# Side-chain requirements of a minibinder directed at ApaG

The target was ApaG, a protein from Gammaproteobacteria, represented here by a sequence that may correspond to a single domain. The binding site lay mainly on a set of β-strands, together with adjoining loops and a short helical segment.

Target sequence: MDSADKVFVHVMPHYMAEESNADKNRYVFSYTVSITNETEQPVQLMSRHWIITNGETLATQEVRGDGVVGQQPIIQPGDSYTYTSGTVMEAPVGTMHGRYTMLDQDGEFFDVSIPVFTLAVTNSVH

The binder was a largely helical miniprotein of 63 residues.

Starting sequence: MIIFKNPEEQLKAFRLFIRLLKENEELMEYFDKNQGLSFTAVLLKMIEKFDWVYDYIEKELKQ

In silico complex, binder last:
């Protein structure tokens, strides 16, 4: 079982109604990510790659970059790292998924999948 | 670089970022041209390009 199978990603999205404006097709979401390291080594989050899908047009957009929220955290064995970020969509529904690139103590990079989740305004279908 | 250490501060920074975009057409246009970057990466570029943005962010985060 490689290291990727013991690093777990959970995402909780939240619609930010006050920051949104439906008349201008602006739908603002935050998302809180928890990354849990159940390997026996420290792992460092080096970069992320997000794929964001507009649920109305099916157009995709990608976001890439080093770290998250200005950090490349080192997550100790048994610990979790939690952060909050956000995105602006042009539709009231869509999805996000992606991956993190991690660095282990041996200097080896490995990817951890971010499972797909729905961004949706209010009680509409997920 | 502005470092936000916990999720509550990170959410506040994101909310402030959205306010900047809503209130400033120049910043909104800049954001649109930099699609594919995270909000923190775009914010850092805004601070570099628009001298006043840093002072604004710093003042608002202290409130």
């Amino acid at each position: 079982m490689d290291s990727a199978d013991k690093v777990f990603v959970h995402v909780m999205p939240h619609y930010m109604a006050e920051e949104s404006n439906a008349d201008k097709n602006r739908y603002v979401f935050s998302y809180t990510v928890s990354i849990t390291n159940e390997t026996e080594q420290p792992v460092q989050l080096m970069s992320r790659h997000w794929i964001i899908t507009n649920g109305e047009t099916l157009a995709t957009q990608e976001v890439r970059g080093d770290g998250v929220v200005g950090q490349q955290p080192i997550i100790q064995p048994g610990d979790s790292y939690t952060y909050t970020s956000g995105t602006v969509m042009e539709a009231p529904v869509g999805t996000m998924h992606g991956r993190y690139t991690m660095l282990d103590q041996d200097g080896e990079f490995f990817d951890v999948s971010i499972p797909v989740f729905t961004l949706a305004v209010t009680n509409s279908v997920h | 670089m502005i470092i936000f250490k916990n999720p509550e501060e990170q959410l506040k920074a994101f909310r402030l970022f959205i306010r900047l975009l809503k209130e400033n057409e120049e910043l909104m246009e800049y954001f649109d041209k930099n699609q594919g970057l995270s909000f923190t990466a775009v914010l850092l570029k805004m601070i570099e390009k628009f001298d006043w943005v840093y002072d604004y962010i710093e003042k608002e985060l202290k409130q």

All structures were modelled, and every verdict on binding was a prediction drawn from the modelled interface, with nothing measured. Each candidate was made from, and compared with, the best design available at that point, termed the parent sequence.

## Candidate 1: F4N

Binder Phe4, in the N-terminal loop, formed a backbone hydrogen bond with target Gln71. Its replacement by asparagine was predicted to impair binding, and the parent sequence was kept. The model could not place this candidate reliably on the target. Since asparagine offers the same backbone groups, the original contact did not explain the loss.

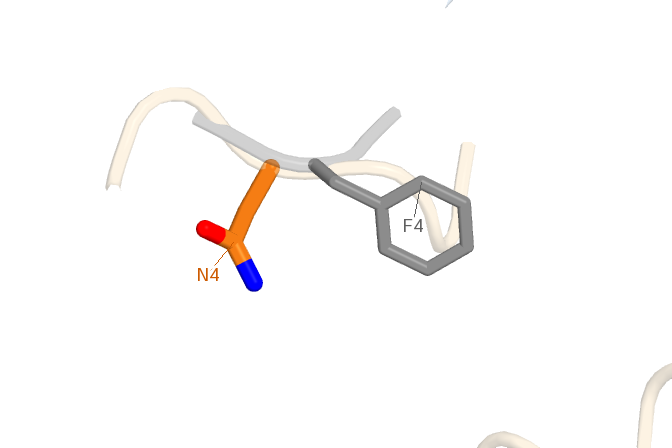
Close-up of F4N, with the old side chain gray and the new one orange; target residues, blue in the close-ups, lie too far away to be drawn here. Throughout, dashed lines are the polar contacts of just the one model drawn; the text follows the consensus of the predictions, so the two can differ.

## Candidate 2: R15H

In helix 1, binder Arg15 lay against target Met16 and Glu19 and formed a salt bridge with the latter. The predicted effect of histidine here was strongly negative, and the mutation was dropped. No dependable binding geometry emerged. Histidine is shorter and mostly uncharged at neutral pH, so it probably could not maintain the ion pair.

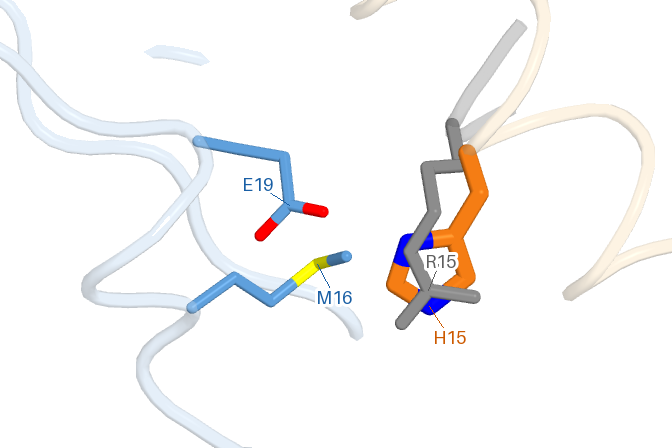
R15H shown with target Met16 and Glu19.

## Candidate 3: F14Y

The ring of binder Phe14, also in helix 1, rested on target Met16, Val28, Gly86 and Thr87. Tyrosine was predicted to impair binding and was not adopted. The arrangement of the complex became uncertain. The patch may have been closely fitted to phenylalanine, leaving little room or hydrogen-bonding opportunity for an added hydroxyl.

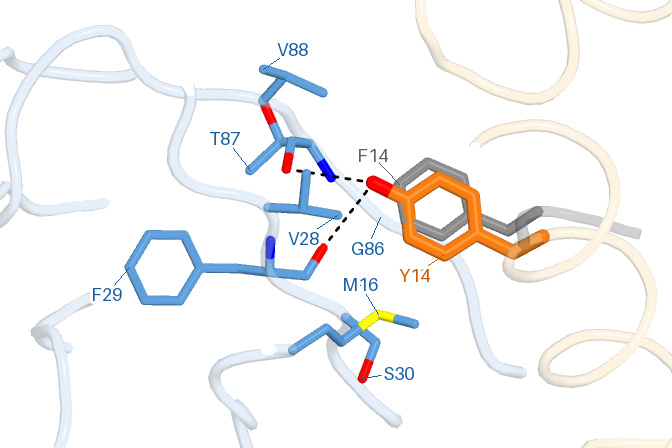
F14Y among target residues including Met16, Val28, Gly86 and Thr87.

## Candidate 4: P7Y

Binder Pro7, early in helix 1, touched target Thr82. Exchanging it for tyrosine had a large negative predicted effect, so proline stayed. The candidate had no well-defined position on the target. A bulky ring may have crowded the strand, and the loss of proline's rigidity may have loosened the start of the helix.

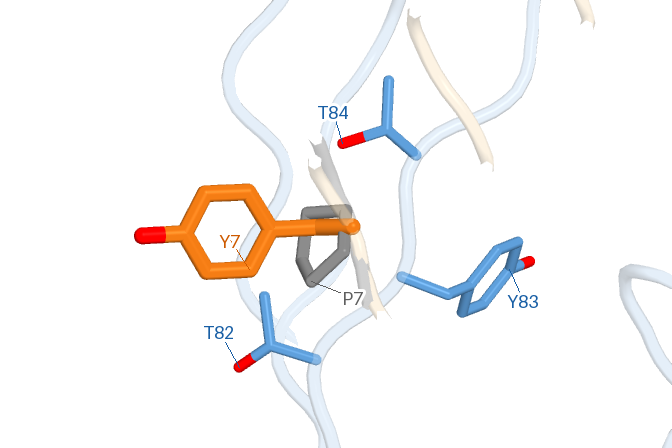
P7Y beside target Thr82, Tyr83 and Thr84.

## Candidate 5: S38W

Binder Ser38, in the loop before helix 3, was hydrogen-bonded to target Arg48. A tryptophan at this position was predicted to impair binding and was discarded. The modelled complex was too uncertain for contacts to be assigned. The indole presumably gave up the serine's hydrogen bond while demanding far more space.

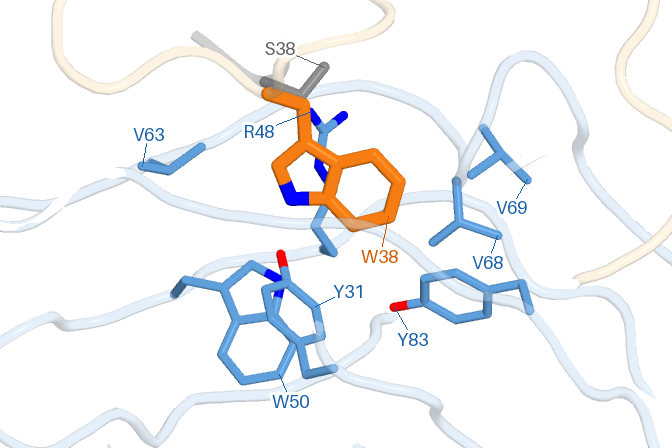
S38W with nearby target residues, including Arg48, Trp50, Val63 and Val69.

## Candidate 6: Q10L

Binder Gln10, in helix 1, contacted target Val69, Tyr83 and Thr84 and hydrogen-bonded to the Thr84 backbone. Leucine was predicted to impair binding severely, leaving the parent sequence unchanged. No trustworthy bound arrangement was found. Leucine lacks the amide of glutamine, and may therefore have covered a polar backbone group of the target without satisfying it.

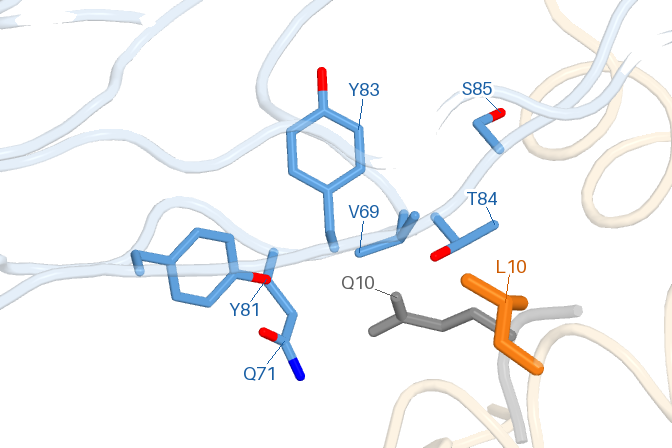
Q10L with surrounding target residues, including Val69, Tyr83 and Thr84.

## Candidate 7: F14M

This mutation put methionine in place of binder Phe14, the ring lying over target Met16, Val28, Gly86 and Thr87. The predicted effect was negative, and phenylalanine was retained. Again the binder could not be positioned with confidence. Together with F14Y, this suggested that neither hydrophobicity nor aromaticity alone sufficed, and that the patch suited a flat, wholly nonpolar ring.

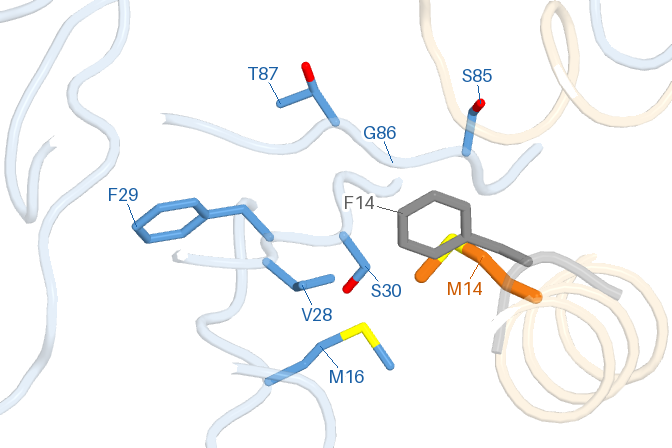
F14M over target residues including Met16, Val28, Gly86 and Thr87.

## Candidate 8: F39W

Binder Phe39, in helix 3, lay against target Ser85. Its mutation to tryptophan was predicted to improve binding greatly, and this candidate became the parent sequence. Trp39 formed a hydrogen bond with Ser85. Elsewhere, binder Pro7 gained contact with target Tyr83, while binder Thr40 lost contact with target Val69, suggesting a small shift in seating. The indole probably suited this polar spot because it combines a broad aromatic face with an NH donor that phenylalanine lacks.

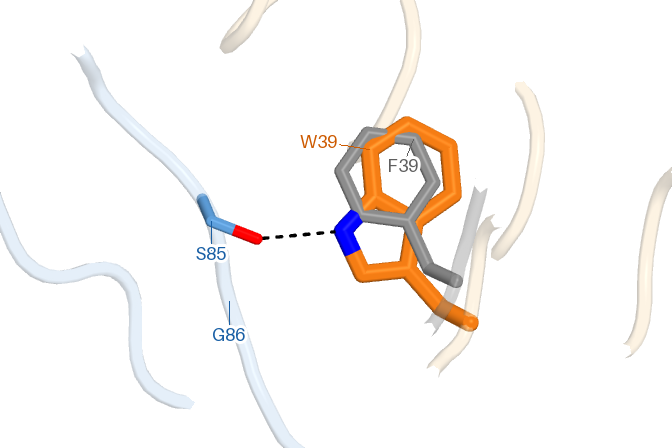
F39W next to target Ser85 and Gly86.

## Candidate 9: M28W

In helix 2, binder Met28 touched target Arg26. Tryptophan had a positive predicted effect and was carried forward, giving the parent sequence M28W/F39W. Trp28 kept the contact with Arg26. In addition, binder Lys22 came to rest against target Glu19, and binder Glu25 formed salt bridges with target Lys24 and Arg26. An indole is a good partner for arginine, through both surface contact and cation–π attraction, and it may have drawn this part of the binder closer to the target.

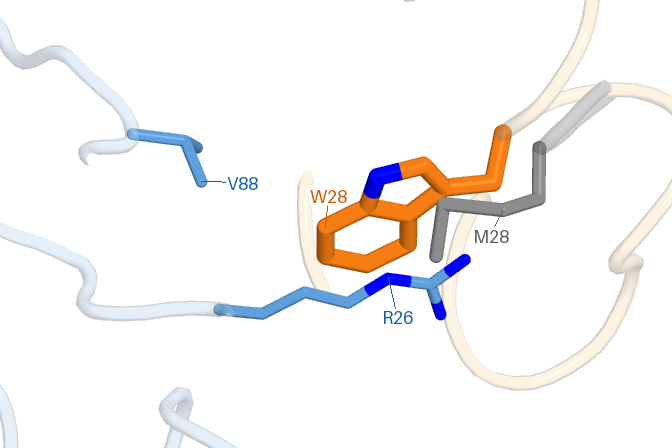
M28W with target Arg26 and Val88.

## Candidate 10: K22N

Binder Lys22, in helix 1, now contacted target Glu19 and hydrogen-bonded to the backbone of target Glu18. With asparagine in its place, predicted binding was essentially unchanged, and the parent sequence stood. Asn22 bonded to the Glu19 backbone instead, and binder Arg19 gained contact with that same target residue. One set of polar contacts appeared to have been traded for another of similar value.

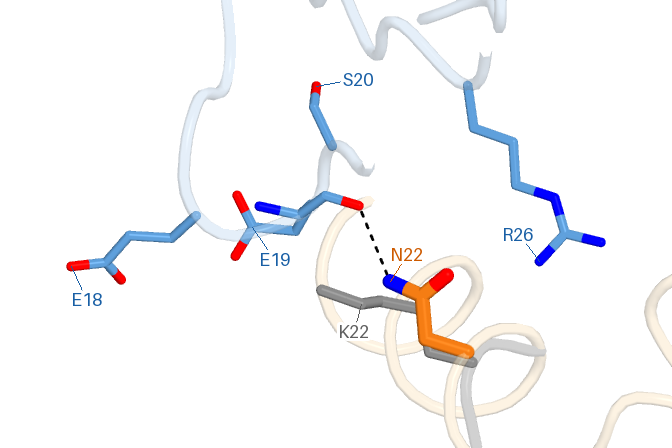
K22N near target Glu18, Glu19, Ser20 and Arg26.

## Candidate 11: L11R

Binder Leu11, in helix 1, sat against target Met16 and Thr84. Arginine was predicted to impair binding greatly and was rejected. Arg11 kept the Thr84 contact and hydrogen-bonded to target Ser30 and Thr32, while binder Gln35 reached target Gln61, but the contact between position 11 and Met16 disappeared. The new hydrogen bonds probably failed to repay the lost hydrophobic contact and the cost of partly burying a charge.

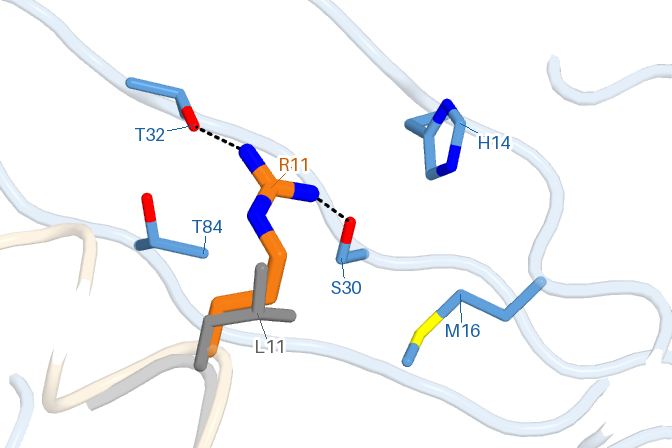
L11R with target His14, Met16, Ser30, Thr32 and Thr84.

## Candidate 12: T40Y

Binder Thr40, in helix 3, had made no persistent contact with the target since F39W. Mutation to tyrosine was predicted to improve binding, and M28W/F39W/T40Y became the parent sequence. Tyr40 lay across target Val69 and Gly70. The larger side chain apparently spanned a gap that threonine no longer bridged, and the absence of a side chain on Gly70 may have let the ring approach the loop closely.

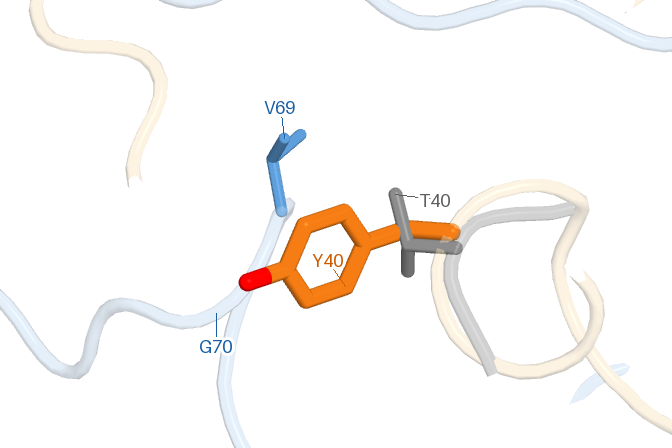
T40Y beside target Val69 and Gly70.

## Candidate 13: A41D

The next residue of helix 3, binder Ala41, had no lasting partner on the target. The predicted effect of aspartate was neutral, so alanine remained. Asp41 did form a salt bridge with target Arg48. Its benefit may have been offset by the cost of stripping water from the charged groups, as often happens at protein surfaces.

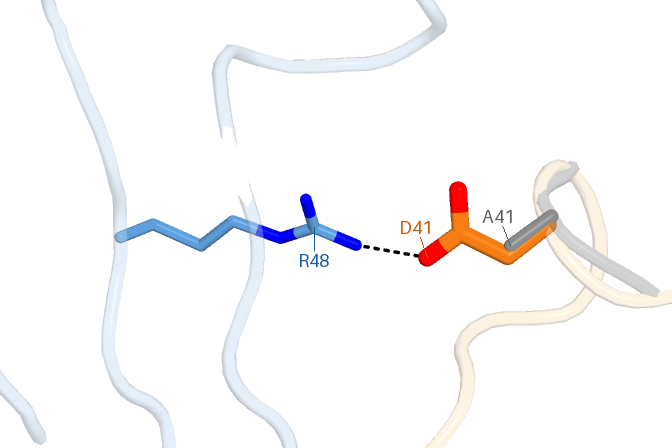
A41D with target Arg48.

## Candidate 14: K5Y

Binder Lys5, in the N-terminal loop, only grazed target Gln71. Substituting tyrosine made no appreciable difference to predicted binding, and the mutation was not kept. Tyr5 made equally marginal contact with Gln71, so the ring seemingly found little surface to engage.

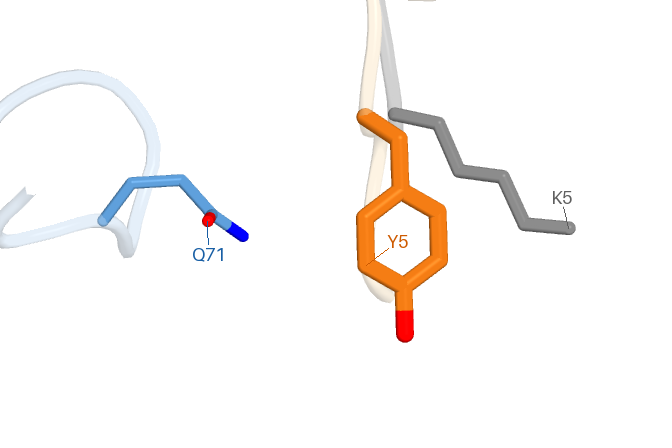
K5Y near target Gln71.

## Candidate 15: E25N

Binder Glu25, in helix 2, formed salt bridges with target Lys24 and Arg26. Asparagine left predicted binding about the same, and the parent sequence was retained. Asn25 had no stable contact with the target. The salt bridges therefore seemed to contribute little, which suggested that the earlier gain from M28W had not depended chiefly on them.

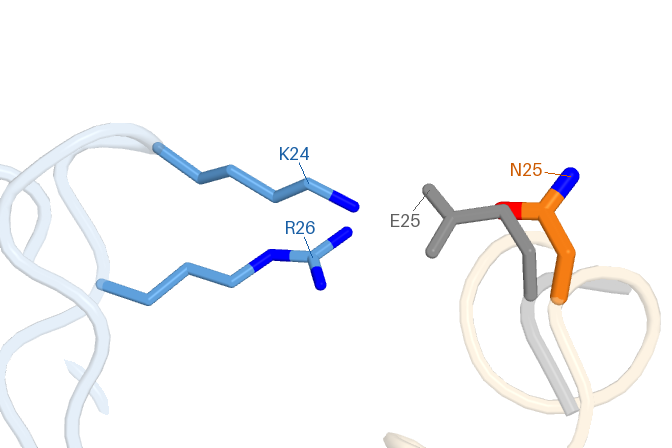
E25N with target Lys24 and Arg26.

## Candidate 16: Q10E

Glutamate was substituted for binder Gln10, which still contacted target Val69, Tyr83 and Thr84 and bonded to the Thr84 backbone. The predicted effect was negative, and glutamine was kept. Glu10 preserved all of these interactions. Elsewhere, binder Phe4 gained contact with target Val69, and binder Trp39 lost the contact it had by then with target Gly86. These changes did not clearly explain the result, although a charge may have been costly in this partly enclosed position. Read alongside Q10L, the outcome pointed to a preference for a polar but neutral side chain.

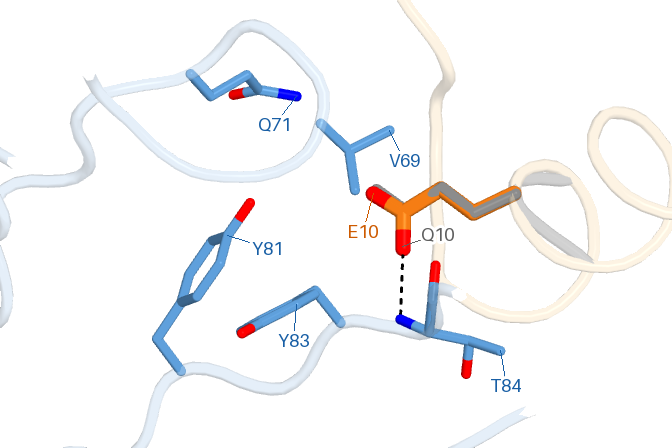
Q10E with target Val69, Gln71, Tyr81, Tyr83 and Thr84.

## The resulting design

The best design overall was M28W/F39W/T40Y, which was predicted to bind far better than the starting sequence and had a confidently modelled interface.

Final sequence: MIIFKNPEEQLKAFRLFIRLLKENEELWEYFDKNQGLSWYAVLLKMIEKFDWVYDYIEKELKQ

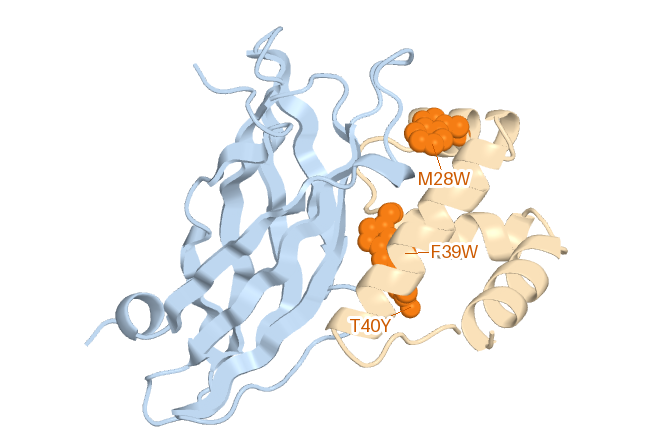
The whole final complex, with the target pale blue, the binder pale orange and the side chains that differ from the start as orange spheres.

## What the predictions favored at this site

Binder helix 1 carried much of the interface. The predictions favored compact Pro7 against target Thr82 and Tyr83, the neutral amide of Gln10 at the target Thr84 backbone, and the positive charge of Arg15 opposite target Glu19. Between these, they favored nonpolar Leu11 and the unsubstituted ring of Phe14 around target Met16. Binder Ile18 also contacted this region but was never varied.

The predicted gains came from large aromatic side chains in binder helices 2 and 3. Trp39, hydrogen-bonded to target Ser85, gave the largest, while Trp28 against target Arg26 and Tyr40 over target Val69 and Gly70 added to it. Binder positions 5, 22, 25 and 41 were indifferent to the mutations tried, even when salt bridges were made or broken.

The predictions argued against bulky rings at binder positions 7 and 38, charge at 10 or 11, leucine at 10, histidine at 15, tyrosine or methionine at 14, and asparagine at 4. Overall, they favored preserving the chemistry of the helix 1 face and the small hydrogen-bonding Ser38, while adding aromatic surface where the target offered it a suitable partner.